Designing a minibinder against a DUF1840 protein

The target was a DUF1840 domain-containing protein from Betaproteobacteria.

Target sequence: MAMIYEFRSRATGSVVMTAKIAERMLGIIGKPAGPQGIITVAQLPDALEHLRAAIADERRARDEARQASREASRTATDAGHRPASGDHDEDDTARGDAIPLESRALPLIEMFERSLAAKRDITWGV

Starting binder: SELEELERLFRRMMRMKPYRGFREEFEEVLAELRRRYARAGSARARRLTLRLFYKFFKYFFSLARQ

The two are predicted to dock like this:
Amino acid sequence: MAMIYEFRSRATGSVVMTAKIAERMLGIIGKPAGPQGIITVAQLPDALEHLRAAIADERRARDEARQASREASRTATDAGHRPASGDHDEDDTARGDAIPLESRALPLIEMFERSLAAKRDITWGV
Amino acid sequence: SELEELERLFRRMMRMKPYRGFREEFEEVLAELRRRYARAGSARARRLTLRLFYKFFKYFFSLARQ
């Protein structure tokens, strides 16, 4: 049971997720994880706002990290001397293949939007 | 079995570029669905498990097209 969530709405088809991803989504929108639950129509606007805000926050943090990396590269070039160790030689290579929150959340956002428009609650486990 | 045929299809898909980032999650799903299928006590329970298989296919397809 806890390995898979199936979110259901009469407004659209169901959305299935692993528990890891589903519980991340529920945490973002302020709903408790568990074997069953509900997101009411009244709660959907705030849930959408929280998901969209989390997506924007992740995007901003990624942009800031890239900007800081570019500035560090310029500073290192100006200094013109070799670091004491060559840890960058092994290349922390591209660990940025993590799936973006936006991609993970999109199916649920679409379900929330359609459910809000149709005035249908979302449930799982029931 | 029908489950084994679906597993072969999914594994071929997971080697395609749009799906590679989901491979570990995909294997977790397959393991859980195999467990449910093996424990199913009726033809109806097996059919429900296969339906979940197809729903996860739709979910991963939705992620990949982005």
């Amino acid at each position: 049971m806890a390995m898979i969530y199936e979110f259901r709405s009469r407004a659209t088809g169901s959305v299935v997720m692993t528990a890891k991803i589903a519980e991340r989504m529920l945490g973002i929108i302020g709903k408790p994880a568990g074997p069953q639950g509900i997101i009411t129509v009244a709660q959907l606007p705030d849930a959408l706002e929280h998901l969209r805000a989390a997506i924007a926050d992740e995007r901003r943090a990624r942009d800031e990290a890239r900007q800081a990396s570019r500035e560090a590269s310029r500073t290192a070039t100006d200094a013109g001397h070799r670091p004491a160790s060559g840890d960058h030689d092994e290349d922390d290579t591209a660990r940025g293949d993590a799936i973006p929150l936006e991609s993970r959340a999109l199916p649920l956002i679409e379900m929330f939007e359609r459910s809000l428009a149709a005035k249908r609650d979302i449930t799982w486990g029931v | 079995s029908e489950l084994e045929e679906l597993e072969r299809l999914f594994r071929r898909m997971m080697r395609m570029k749009p799906y590679r980032g989901f491979r570990e999650e995909f294997e977790e799903v397959l393991a859980e669905l195999r467990r449910r299928y093996a424990r199913a006590g009726s033809a109806r329970a097996r059919r429900l498990t296969l339906r979940l298989f197809y729903k996860f296919f739709k979910y991963f397809f939705s992620l990949a097209r982005q």

All structures and binding effects described here were computed rather than measured.

Changing the binder's E to D at position 25 was likely a major setback against the baseline, the best design so far. From the second helix, E25 had hydrogen-bonded to target T18 and formed a salt bridge with target R104. The candidate could not be placed reliably on the target. Aspartate keeps the charge but is a carbon shorter, which may have mattered in this version of the binder.

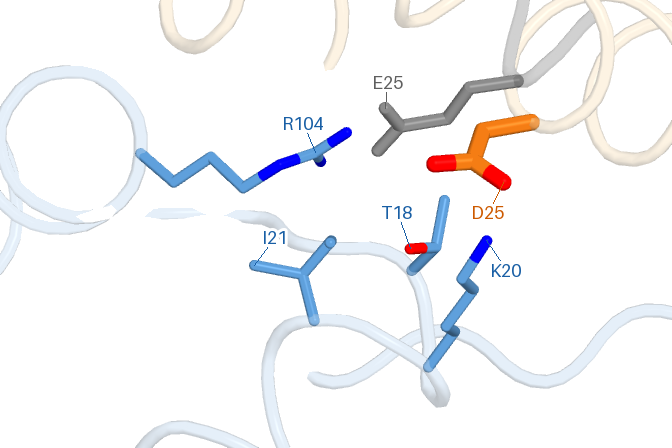
E to D at position 25 near target T18 and R104, with the old side chain gray, the new one orange and the target blue. Dashes in these pictures mark polar contacts in a single prediction; the text goes by what most predictions agree on, which may be fewer bonds.

When L to D at position 52, L to I at 63, R to Y at 65 and Q to N at 66 were modeled together, the complex was badly destabilized. Binder L52 had rested on target V16, L63 on target S103 and R104, and Q66 had hydrogen-bonded to S103. No dependable arrangement emerged. A charge beside valine was one plausible cost.

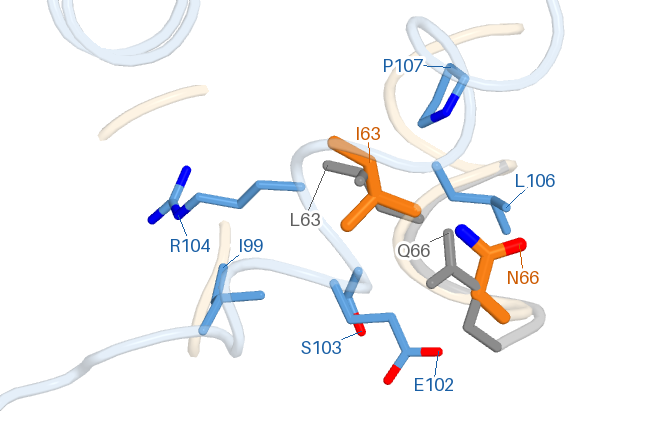
L to I at 63 and Q to N at 66, near target S103, R104 and L106.

The candidate with E to M at position 32, L to R at 33, R to Y at 36 and Y to F at 59 was expected to bind far more weakly. The first three positions had lain at or near target I4, while binder Y59 had met target P107. Its placement was too uncertain to show which substitution hurt.

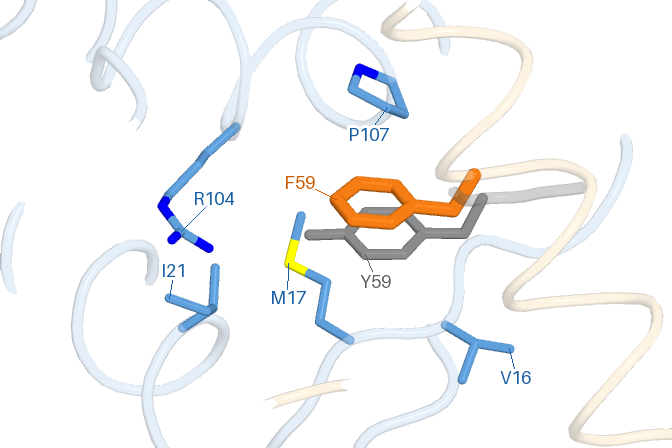
Y to F at position 59, near target M17, R104 and P107.

F to A at position 60 likely disfavored complex formation. Neither side chain consistently touched the target, but binder F56 lost contact with target I4 and M17, while binder V29 reached I4. Removing the ring may have rearranged its neighbors in this sequence.

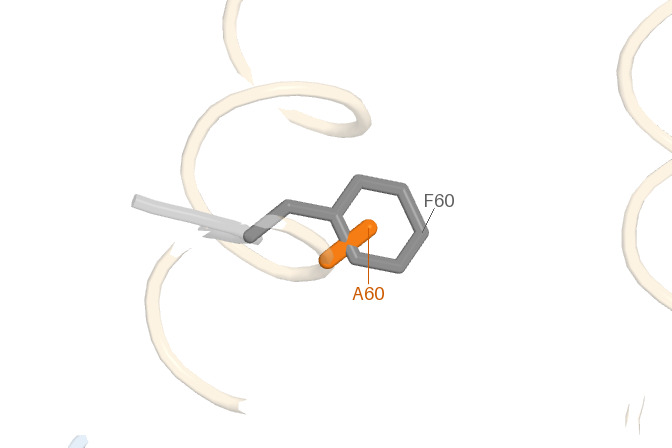
F to A at position 60, with no target residue close enough to draw.

With E to L at position 25, R to L at 51, K to H at 55 and Y to L at 59, predicted binding was far weaker, and no reliable complex formed. Leucine could not replace binder E25's salt bridge to target R104. Mostly uncharged histidine was also a doubtful substitute for binder K55, which had paired with target E6 and hydrogen-bonded to target S14.

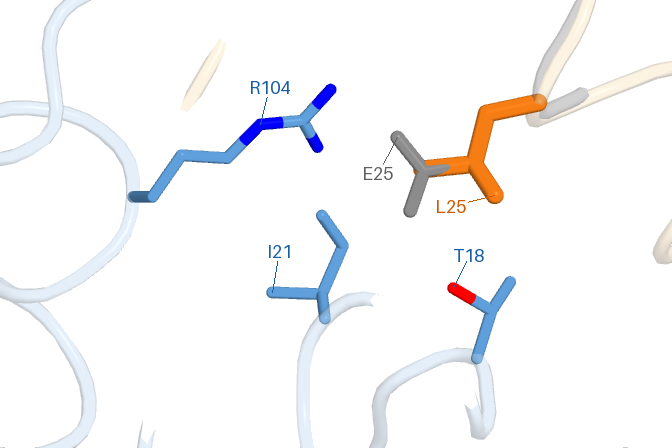
E to L at position 25, laid onto the earlier design's pose near target T18 and R104.

Here was the deal with P to K at position 18, L to V at 63 and R to A at 65: the candidate was predicted to bind better. Binder V63 kept leucine's contacts with target S103 and R104 and added P107, suggesting that a compact hydrophobic group suited that helix. Positions 18 and 65 stayed off the interface. Elsewhere, binder F56 traded target I4 for T18, and binder Q66 lost its hydrogen bond. No substitution could take sole credit, and all three entered the baseline.

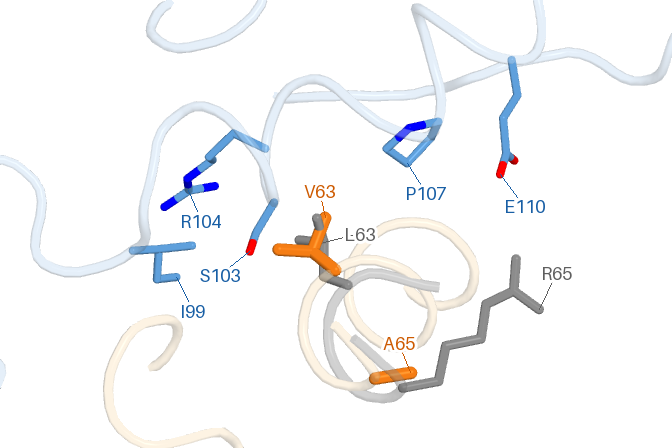
L to V at 63 and R to A at 65, near target S103, R104 and P107.

S to K at position 62 was likely an improvement. Serine, on the binder's third helix, had only grazed target P107. Lysine lay against that proline and formed a salt bridge with target E110. Its long carbon chain and charged tip apparently suited both neighbors, and it was carried forward.

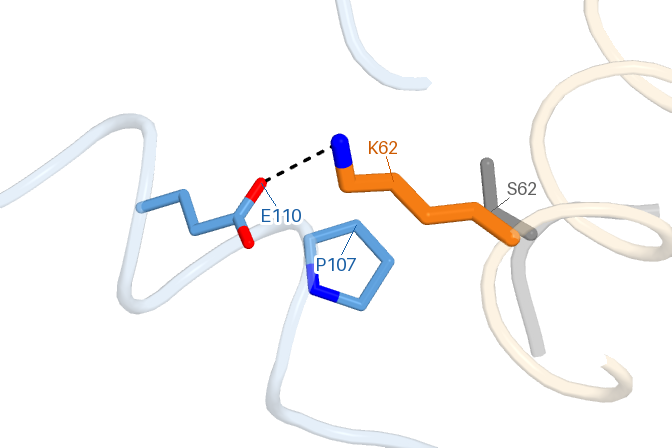
S to K at position 62, beside target P107 and E110.

When F to L at position 22, E to D at 25 and F to Y at 56 were modeled, the complex was destabilized. Binder L22 kept target I99 but lost R104, while D25 kept the R104 salt bridge but lost target T18. Binder Y56 no longer touched target I4, and its hydroxyl may have fitted that hydrophobic strand surface poorly.

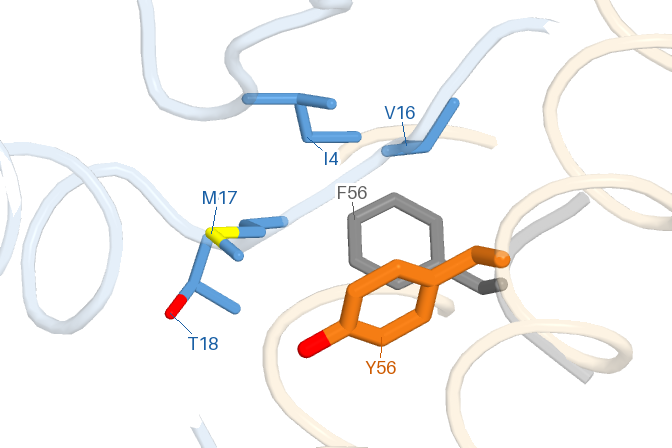
F to Y at position 56, near target I4, V16, M17 and T18.

The candidate with R to W at position 36, K to N at 55, K to F at 62 and V to A at 63 would presumably bind far more weakly. It had no trustworthy placement. The binder had given up the lysines that paired with target E6 and E110 and trimmed the valine beside target P107, any of which could have contributed.

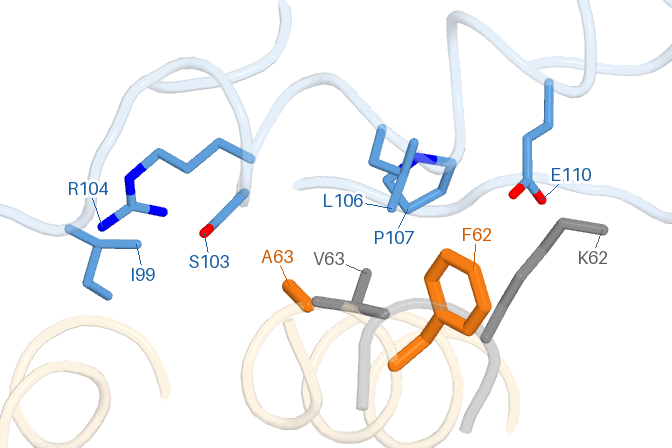
V to A at 63 and K to F at 62, near target S103, P107 and E110.

L to V at position 52 likely disfavored complex formation. Both side chains only brushed target E6 and V16, so the contacts did not explain the result. Valine's lower preference for helices was one possible cause.

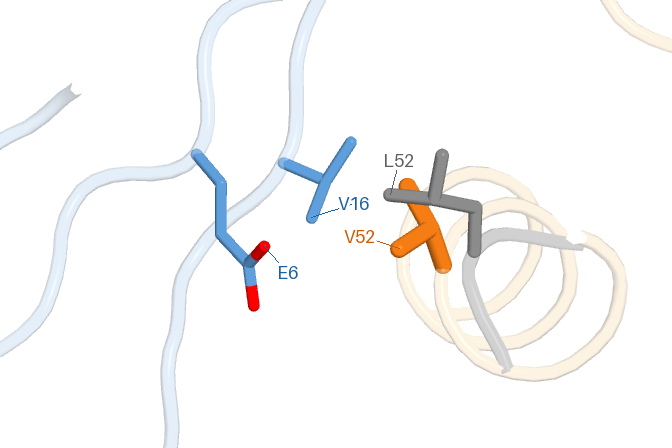
L to V at position 52, near target E6 and V16.

With E to M at position 32, L to K at 33 and L to N at 52, computed binding was far weaker. Binder M32 kept target M3 and added I4, while K33 and N52 remained marginal contacts. That did not account for the drop, though making two leucines polar may have loosened the binder's own core.

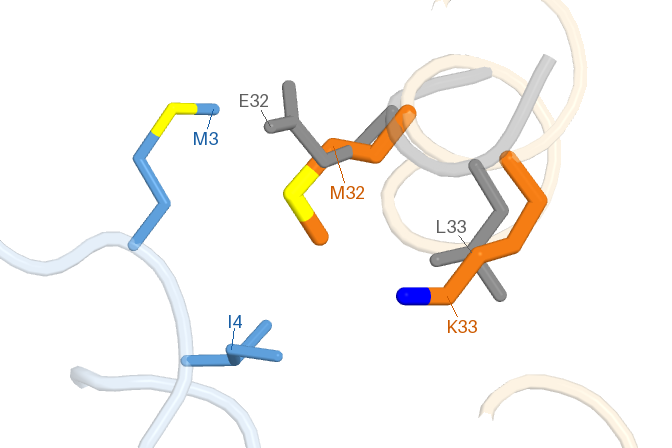
E to M at 32 and L to K at 33, near target M3 and I4.

For E to D at position 25, K to S at 62 and V to A at 63, the forecast was much worse binding. No reliable complex was found. Serine could not supply the salt bridge to target E110, and alanine offered less surface to target S103, R104 and P107, so the aspartate was not necessarily responsible.

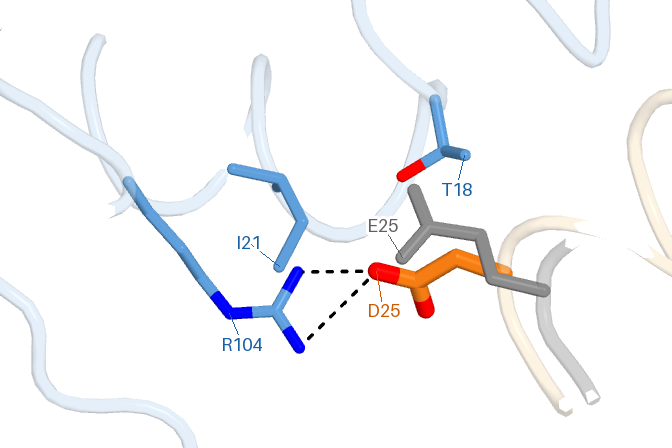
E to D at position 25, near target T18 and R104.

Combining L to K at position 52, K to P at 55, F to Q at 56 and Y to S at 59 was likely a major setback. In the baseline, binder F56 had covered target I4 and V16 through T18, while Y59 touched target M17 and P107 and hydrogen-bonded to R104's backbone. The candidate could not be positioned with confidence, plausibly because both rings were gone and proline disrupted their helix.

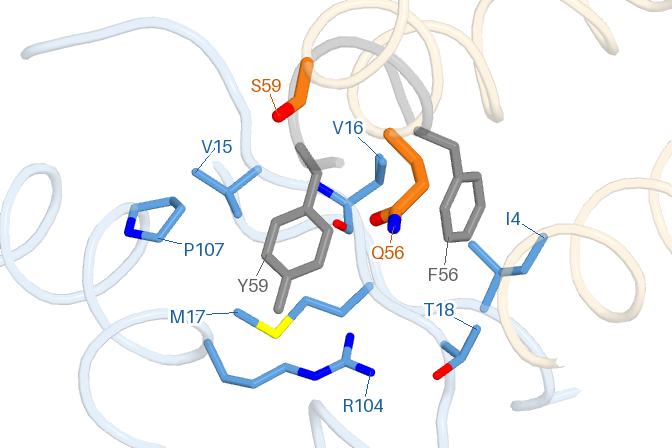
Y to S at 59 and F to Q at 56, laid onto the earlier design's pose near target V16, M17 and P107.

When E to R at position 25, F to L at 56 and Q to K at 66 were modeled, the complex was severely destabilized, leaving its geometry uncertain. Arginine put a positive charge where the binder had paired with target R104, inviting repulsion. Leucine also offered the target's strands less surface than phenylalanine.

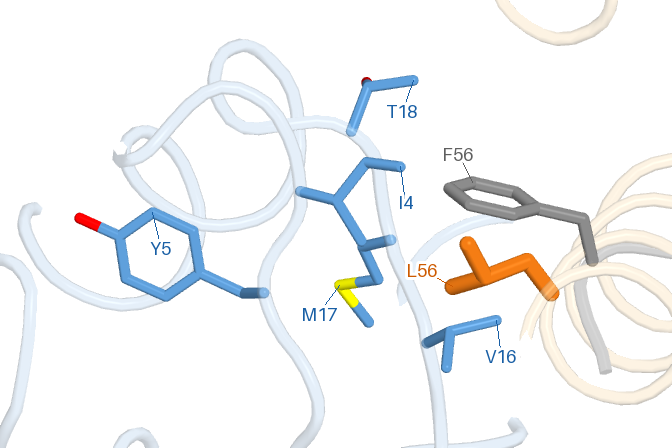
F to L at position 56, laid onto the earlier design's pose near target I4, V16 and M17.

The candidate with Q to R at position 66 was expected to bind far more weakly. Glutamine, at the binder's tip, had lain against target S103 and L106, whereas arginine kept only L106. The longer, charged side chain apparently fitted less well, although the contact change seemed small for such a drop.

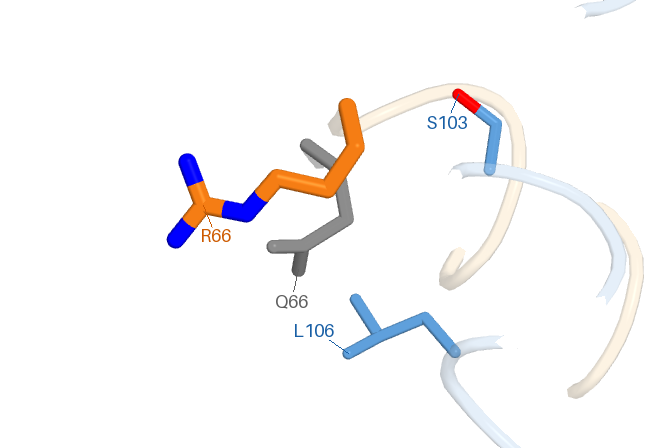
Q to R at position 66, beside target S103 and L106.

Together, R to E at position 20, F to L at 22, E to D at 25 and F to A at 60 likely favored complex formation. Binder L22 kept target I99 but lost R104, and D25 held both target T18 and the R104 salt bridge. Positions 20 and 60 made no lasting contact. The backbone of binder G21 gained a hydrogen bond to R104, and binder V63 reached I99, although F56 lost T18. The substitutions at 25 and 60 had each scored worse alone, so their effects evidently depended on the surrounding sequence. All four joined the baseline.

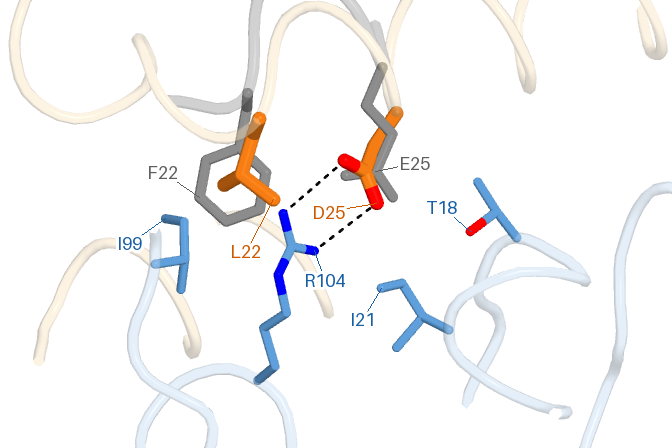
E to D at 25 and F to L at 22, near target T18, I99 and R104.

With E to K at position 24, predicted binding was stronger. Glutamate had only skimmed target K20, and lysine made no persistent contact, so the interface offered no explanation. The substitution was kept, making this the best design overall, predicted to bind far better than the starting one.

Final binder: SELEELERLFRRMMRMKKYEGLRKDFEEVLAELRRRYARAGSARARRLTLRLFYKFFKYAFKVAAQ

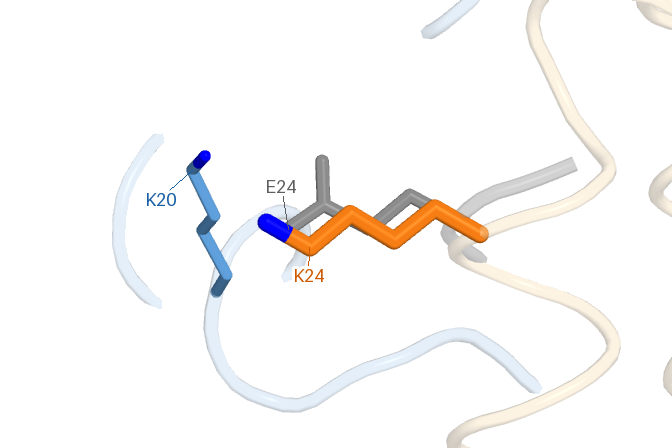
E to K at position 24, near target K20.



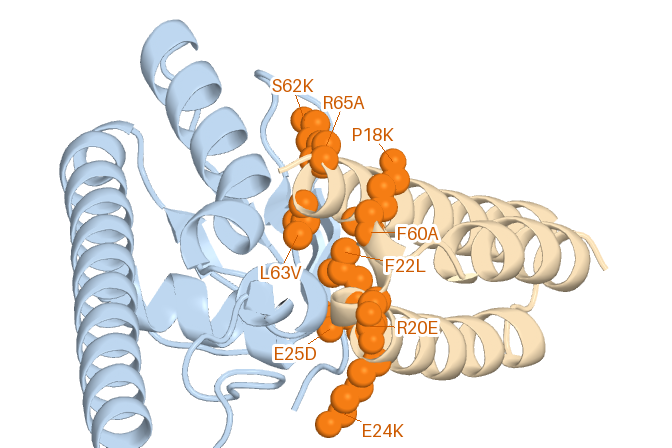
The whole final complex, with the target pale blue, the binder pale orange and side chains that differ from the start as orange spheres.

Overall, the predictions favored an acid at binder position 25 facing target R104, with glutamate or aspartate depending on context, and lysine at 62 spanning target P107 and E110. The best design covered the target's V16, M17 and P107 with lysine at 55 and aromatic rings at 56 and 59. It placed leucine at 22 and valine at 63 against target I99, and glutamine at 66 against target S103 and L106.

The predictions argued against arginine at 66 and valine in place of leucine at 52. Less directly, since these came in combinations, they discouraged polar residues at 52, alanine at 63, losing the acid at 25, and replacing K55, F56 or Y59.